Designing a nanobody against a TNase-like protein

A tyrosine marks this site, lying among strands that carry leucine, valine and cysteine as well as charged residues. The target is a TNase-like domain-containing protein from Methyloceanibacter methanicus, possibly just one domain of it. All structures and binding effects here are a model's estimates, not measurements.

Target: MRPGVRDDRPSAKLVAVDGDSLRASNGEEYRIFAIDAPELHQTCTDAKGKEWDCGRAAKTALAKLIRSGDVSCVEKATDKYGRNVAQCRAKGVPDIGETMVREGYAIDLGRKTGFAYAGVESEARAAGKGIWAGTFQRPGEWRENNPRTD

Starting nanobody: QVQLVESGGGPVEAGGSLRLSCAASGRTSKRPSMAWFRQAPGKEREFLSVLSRGGSSASIADSVKGRFTMSRDPAKITVYLQMNGLKPEDTAVYYCAASKIIRFFNELPPDEVDDWGQGTQVTVSS

Predicted structure:
């Protein structure tokens, strides 16, 4: 896929670029509504204190949810960079964002999105799902502490 | 009032071309997805094409692929259906449709359409 080129032809390929973002083949990006996943290169600690690639695991989890090829989204907002903030579903997955939080691959964004998945997040934390099995830095804090470098 | 207004239909000889237009107003102008359907006499409404606002999601029915092209004028919130190589079997009422739903891989089912136009008649003579 060529970066930065939009393609209007029907052949949409939708891929996960990290745990909370999708990109269509024409370069248009979709931010999954109400969730914040570990950054792509972020690591977490499991129940035994072992480090694991939770950012890549979150991307893989999102990719699996959309693999059916039966994905549809409802736009919720557009951010200032033109990215669509969308609530999406796939075959057998009525709410992709909710599922990401329920399985412990993302956290609820909180007040900004009306605590849409706060209850689901609490259940995931109590059950020790995914990132909740051990410890992790909240993705916003990790982003601040790990500014992009080469 | 939500409104979709089609224009550009009419009689045309086989092998000819027509360009349909659909203008959206009100809430309908903000729908992310716009589509074309058609309904021949005695037949079910047939999906033809769908296009998202940004062009990130697009589909065209195999029955018209290569002959029909859907496009969008972002400045005027208008969508078009360019129809080339018209055949008598293309005779139908053509409907513009709008939806809040973006589908990435599949046609837009009629039950996911939020707004329908009144339709414009296309009649292809042999």
């Amino acid at each position: 896929m060529r970066p930065g080129v939009r393609d209007d032809r029907p052949s949409a390929k939708l891929v996960a670029v990290d745990g909370d973002s999708l990109r269509a083949s024409n370069g248009e990006e979709y931010r999954i509504f109400a969730i914040d996943a570990p950054e792509l290169h972020q690591t977490c600690t499991d129940a035994k204190g072992k480090e694991w690639d939770c950012g890549r695991a979150a991307k893989t989890a999102l990719a699996k949810l959309i693999r059916s090829g039966d994905v549809s989204c409802v736009e919720k907002a557009t951010d200032k960079y033109g990215r669509n903030v969308a609530q999406c579903r796939a075959k057998g997955v009525p709410d992709i964002g909710e599922t990401m939080v329920r399985e412990g691959y993302a956290i609820d964004l909180g007040r900004k999105t009306g605590f849409a998945y706060a209850g689901v997040e609490s259940e995931a934390r109590a059950a020790g799902k995914g990132i909740w099995a051990g410890t992790f830095q909240r993705p916003g804090e990790w982003r601040e502490n790990n500014p992009r470098t080469d | 009032q939500v409104q979709l207004v089609e224009s550009g239909g009419g009689p045309v000889e086989a092998g000819g071309s027509l360009r349909l237009s659909c203008a959206a107003s009100g809430r309908t102008s903000k729908r992310p997805s716009m589509a074309w359907f058609r309904q021949a006499p005695g037949k079910e409404r047939e999906f033809l094409s769908v296009l998202s606002r940004g062009g990130s999601s697009a589909s065209i029915a195999d029955s018209v692929k290569g002959r029909f092209t859907m496009s969008r004028d972002p400045a005027k919130i208008t969508v078009y259906l360019q129809m080339n190589g018209l055949k008598p079997e293309d005779t139908a009422v053509y409907y513009c449709a709008a939806s809040k739903i973006i589908r990435f891989f599949n046609e837009l089912p009629p039950d996911e359409v939020d707004d329908w136009g009144q339709g414009t008649q296309v009649t292809v003579s042999s």

Numbering is sequential along each chain, not by an antibody scheme. Every change is in the binder, and the parent sequence is the best design so far.

1. Q: What does S57G do in CDR2? A: Predicted affinity falls. S57 has no steady target contact, while glycine grazes target P10 and the binder shifts. No lost contact explains this, though glycine may loosen the loop.

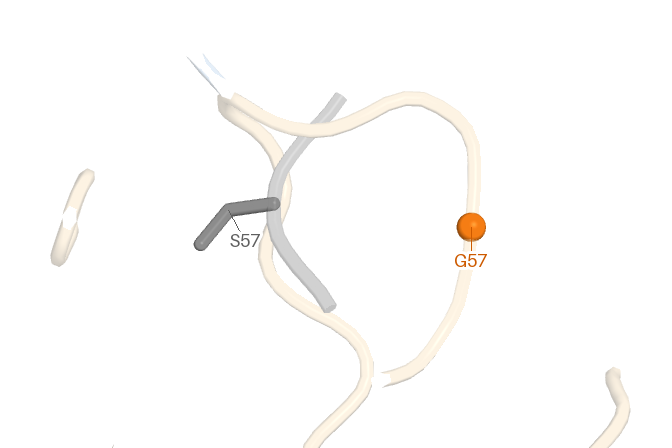
S57G with the old binder overlaid on the new pose; close-ups show old side chains gray, new ones orange and target residues blue, though none is near enough here. The close-ups each come from a single predicted structure, whose polar contacts are dashed; the discussion ignores those that don't recur across predictions.

2. Q: How does the neighboring S56G fare? A: The modelled interface deteriorates. Serine lightly touches target A24, N26, E28 and Y30, whereas glycine reaches only N26. The pose shifts, and new contacts elsewhere apparently do not make up for removing a small polar side chain.

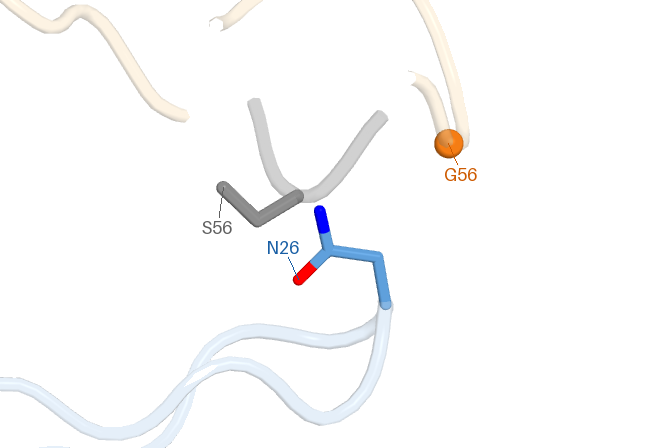
S56G near target N26, with the old binder overlaid on the new pose.

3. Q: What follows from S59E/F104A, in CDR2 and CDR3? A: The variant is expected to be a much weaker binder, with no reliable pose. S59 has no steady contact, but F104 lies against target L14, Y30, V71 and C73. Emptying that hydrophobic patch is the likely cause, although the changes are not separated.

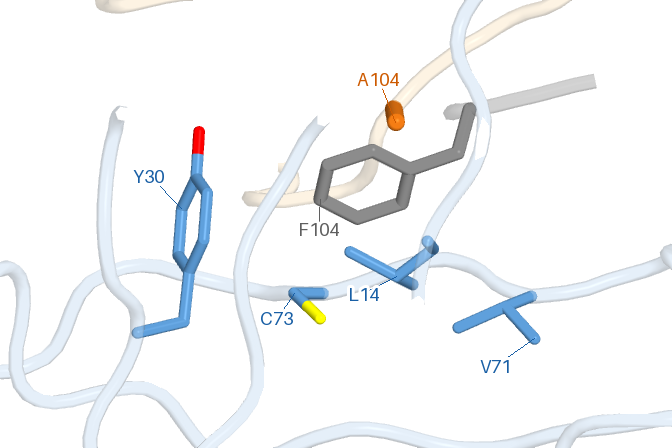
F104A overlaid on the parent's pose, with target L14, Y30, V71 and C73.

4. Q: What about P32A/F105P, in CDR1 and CDR3? A: It is predicted to bind more weakly. Alanine keeps little of P32's packing on target E75, and proline gives up F105's packing on target G69 and V71. The binder moves, and F104 loses target C73. Either change could be responsible.

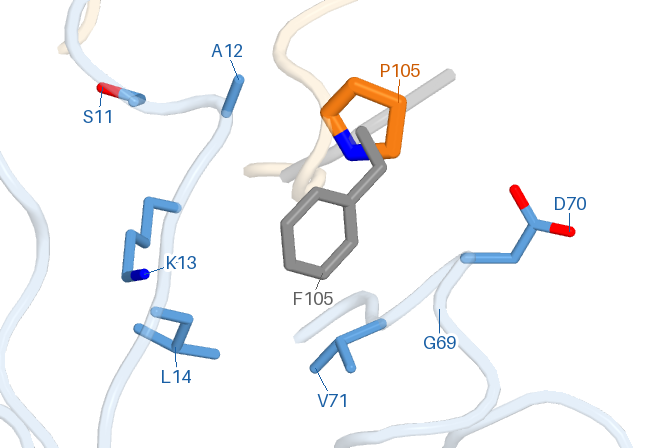
F105P with target S11, A12, K13, L14, G69, D70 and V71.

5. Q: How does A58M in CDR2 compare? A: It is predicted to be harmful. Neither side chain contacts the target steadily. I102 gains packing on target C73 while F105 loses target G69, which leaves the reason unclear.

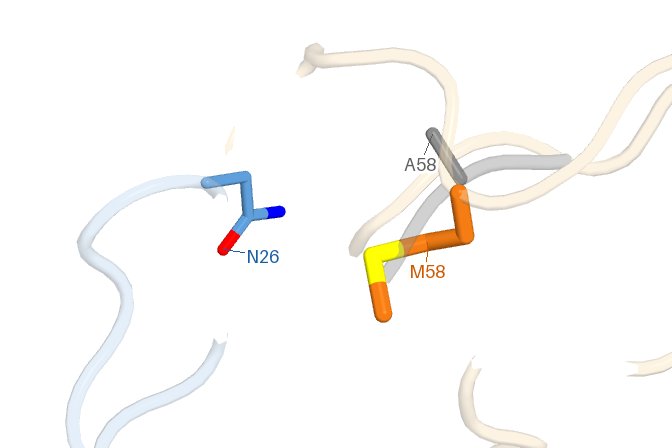
A58M near target N26, with the old binder overlaid on the new pose.

6. Q: What happens with A58P/I101V, in CDR2 and CDR3? A: Predicted affinity falls sharply, and the model cannot place the binder with confidence. In the parent, A58 has no steady contact and I101 only skims target S72, C73 and V74. Proline might distort CDR2, but contacts do not settle it.

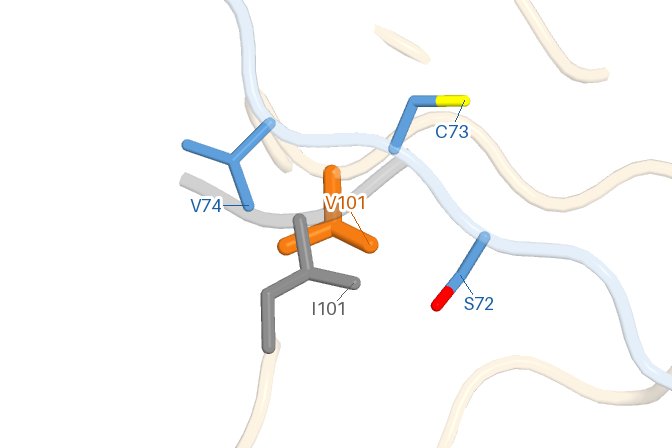
I101V with target S72, C73 and V74.

7. Q: What is the effect of P32Y/I102Q? A: The modelled interface deteriorates severely, leaving no dependable pose. The parent's P32 rests on target E75, while I102 lies against target Y30 and forms a backbone hydrogen bond with C73. Tyrosine may be too bulky, or glutamine too polar.

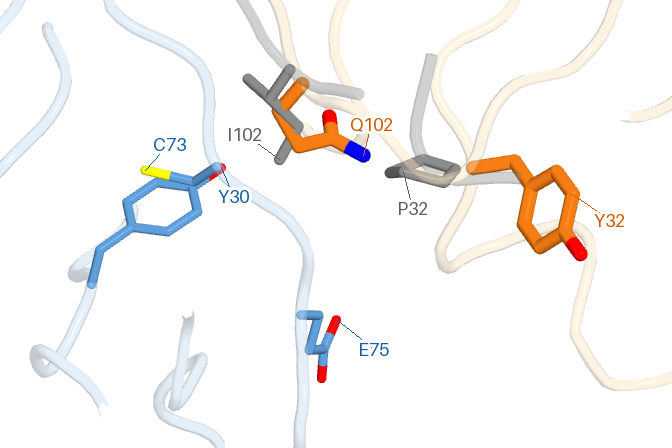
P32Y/I102Q with target Y30, C73 and E75.

8. Q: How does R103K/N106G in CDR3 fare? A: Predicted affinity rises, and this becomes the parent sequence. Lysine keeps arginine's salt bridge to target D70 and adds packing on S72, though it too sits near the positive R89. Glycine gives up N106's hydrogen bond to D70, while F105 trades target G69 for P10 and D70. The loop may settle better, but neither change can take sole credit.

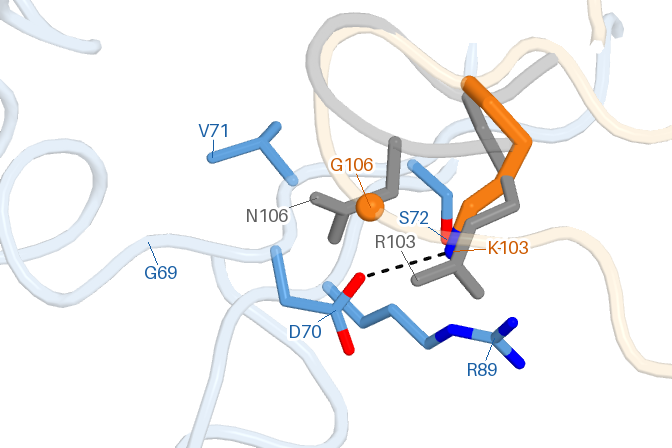
R103K/N106G with target G69, D70, V71, S72 and R89.

9. Q: What does F104H do alone? A: It is predicted to be very harmful, and no reliable pose emerges. Histidine retains a ring but is smaller and more polar, so it probably suits the greasy patch of target L14, Y30, V71 and C73 poorly.

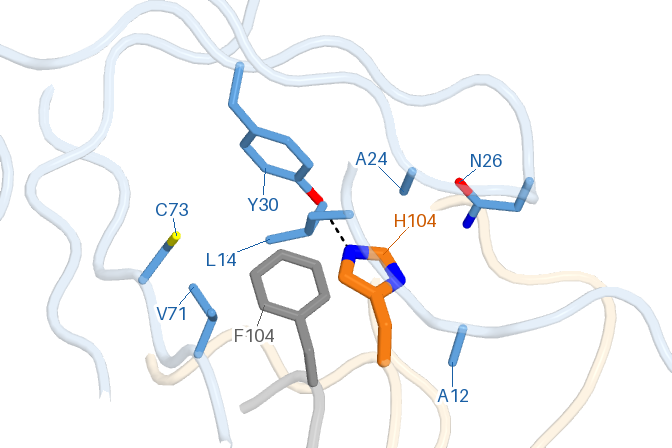
F104H with target A12, L14, A24, N26, Y30, V71 and C73.

10. Q: What comes of G106A/E112F in CDR3? A: A much weaker binder is expected, and its placement is uncertain. Phenylalanine cannot reproduce E112's salt bridge to target R89. Alanine may also restrict the backbone at G106, which just brushes target D70.

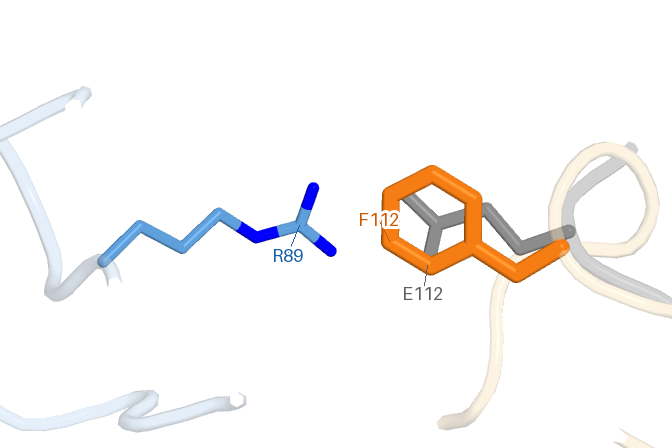
E112F overlaid on the parent's pose, with target R89.

11. Q: How does P32R/I101F compare? A: It is predicted to bind more weakly. Arginine loses proline's light touch on target E75, while phenylalanine packs on target V74 and R89, which isoleucine only grazes. Binder R31 and R53 gain salt bridges, but I102 loses E75. Added contacts evidently do not guarantee a better prediction.

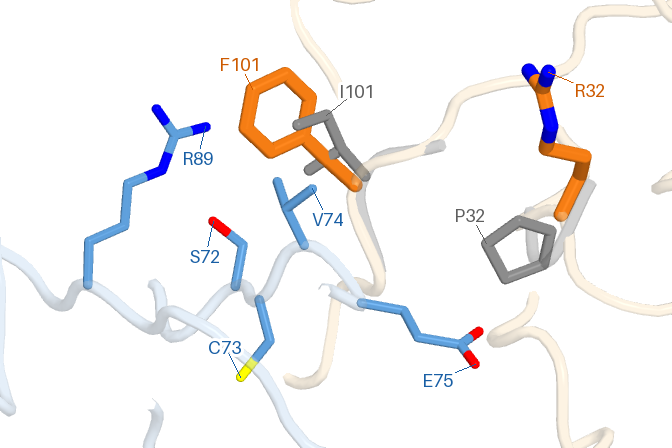
P32R/I101F with target S72, C73, V74, E75 and R89.

12. Q: What about I102F/F104L? A: Predicted affinity drops steeply. F102 adds packing on target C73 and V74, L104 touches the same patch as phenylalanine, and both keep their backbone hydrogen bonds. The contacts explain little, though leucine may fill the patch less fully or the new ring may crowd its neighbors.

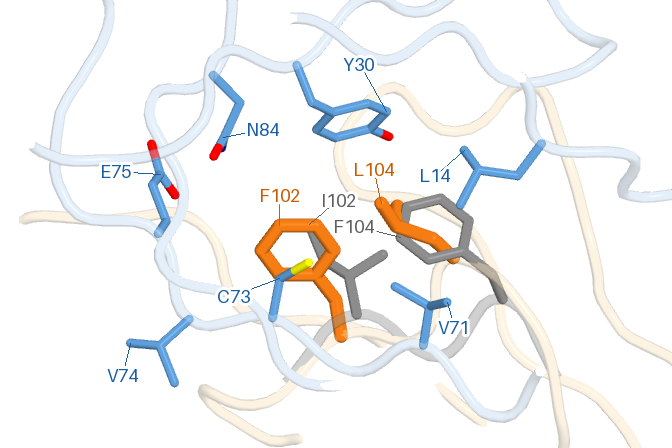
I102F/F104L with target L14, Y30, V71, C73, V74, E75 and N84.

13. Q: What does F105G do? A: The modelled interface improves, and the change is carried forward. The ring's packing on target P10, D70 and V71 gives way to faint contact with G69 and D70. The pose shifts, and K103 gains a hydrogen bond to target S72. Less bulk or more flexibility may help CDR3 seat along the strand.

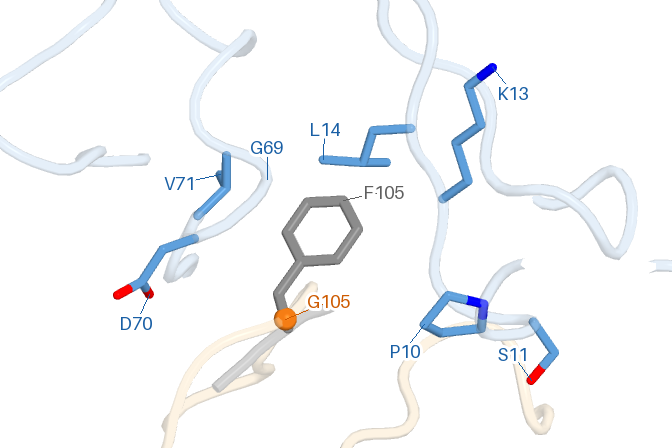
F105G with target P10, S11, K13, L14, G69, D70 and V71.

14. Q: What follows from F104T/G106H? A: It is predicted to bind far more weakly, with no trustworthy pose. Threonine is small and polar for the patch around target L14 and V71, and histidine adds bulk beside target G69 and D70. The earlier F104H result makes the lost phenylalanine a strong suspect.

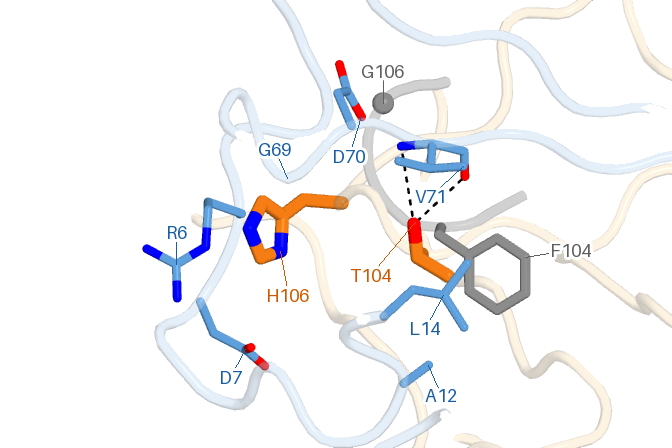
F104T/G106H with target R6, D7, A12, L14, G69, D70 and V71.

15. Q: How does G54S/S57G in CDR2 fare? A: It is expected to be a stronger binder and becomes the parent sequence. Where G54 only grazes target N26 and E28, serine hydrogen-bonds to both, with the N26 bond involving backbone. Position 57 moves its light touch from target A12 to S11. P32 regains packing on target E75 as R53 loses its salt bridge there. S54 is the plausible contributor, since S57G alone lowers predicted affinity in the starting design, but it is never tested separately.

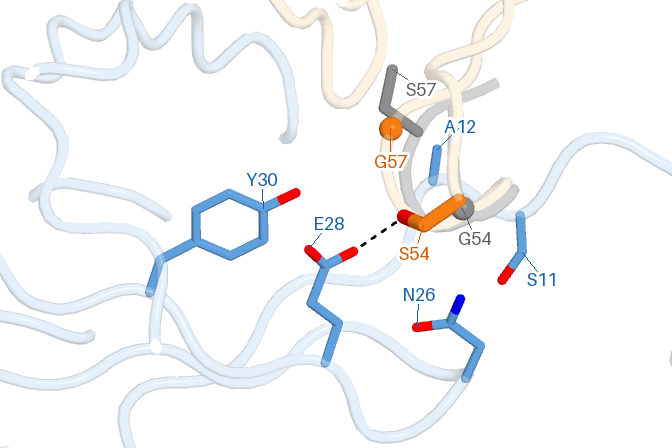
G54S/S57G with target S11, A12, N26, E28 and Y30.

16. Q: What is the effect of I101V/G105W? A: The modelled interface deteriorates greatly. Valine keeps isoleucine's light contacts, while tryptophan packs on target P10, which glycine does not. The binder shifts, P32 and I102 lose target E75, and K103 loses its hydrogen bond to S72. Bulk at 105 probably displaces the loop, though valine may contribute.

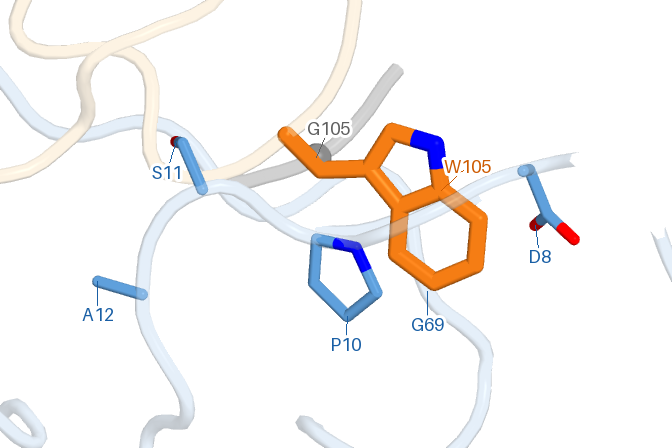
G105W with target D8, P10, S11, A12 and G69.

17. Q: What happens with S56E/I102L? A: Predicted affinity falls. S56 hydrogen-bonds to target E28 and Y30 in the parent, but glutamate only packs on target S25, and S54 also loses its bond to E28 as the pose shifts. Leucine preserves isoleucine's contacts and adds packing on target C73. Repulsion between the glutamates is a reasonable, unproven explanation.

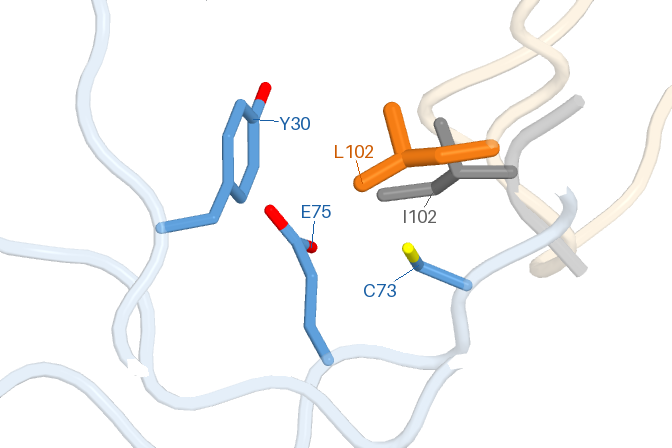
I102L with target Y30, C73 and E75.

18. Q: What does K100F do in CDR3? A: It is predicted to be very harmful. Lysine skims target C73 and V74, phenylalanine skims only C73, and the pose shifts. So small a contact loss hardly explains the result; lysine may support the loop's shape.

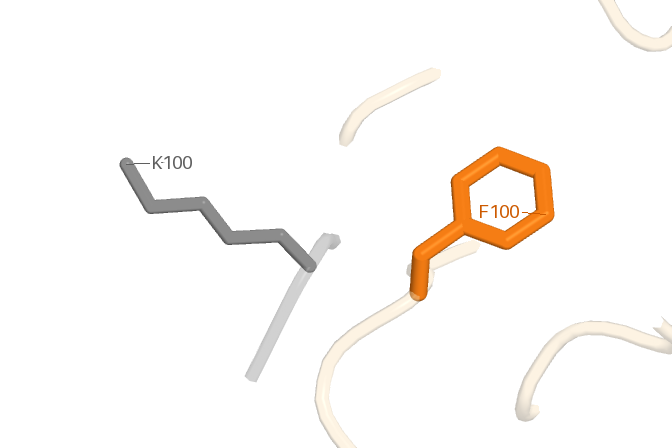
K100F, with no target residue near enough to draw.

The best design is variant 15, carrying G54S/S57G/R103K/F105G/N106G. It is predicted to bind far more tightly than the start, with a confidently modelled interface.

Final nanobody: QVQLVESGGGPVEAGGSLRLSCAASGRTSKRPSMAWFRQAPGKEREFLSVLSRSGSGASIADSVKGRFTMSRDPAKITVYLQMNGLKPEDTAVYYCAASKIIKFGGELPPDEVDDWGQGTQVTVSS

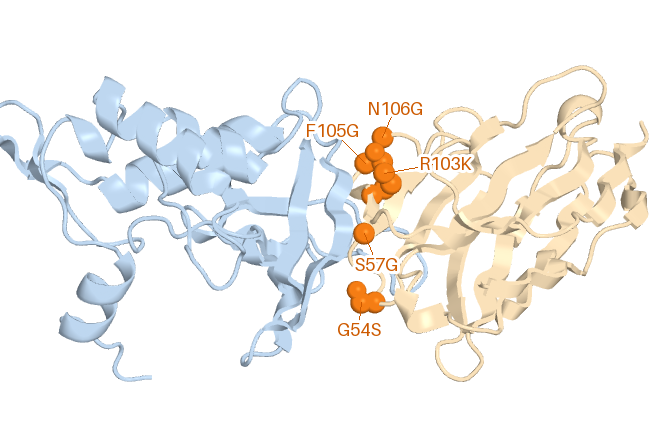
The final complex, with the target pale blue, the binder pale orange and side chains that differ from the start as orange spheres.

The predictions favor a CDR3 that pairs with the target strand, through backbone hydrogen bonds from I102 to target C73 and from F104 to target V71. Position 104 wants phenylalanine against target L14, Y30, V71 and C73, and isoleucine suits position 102 against target Y30 and E75. Complementary charges flank this core: K103 meets target D70 and hydrogen-bonds to S72, while E112 meets target R89.

In CDR2, the predictions favor small hydrogen-bonding side chains, with S54 reaching target N26 and E28 and S56 reaching E28 and Y30. A58 rests on target P10 and S11, and P32 in CDR1 rests on target E75. Glycine is favored at 105 and accompanies the predicted gain at 106. The models argue against replacing F104 or K100 with the residues tried and, less certainly, against bulk at 105, an acid at 56 or losing the charge at 112.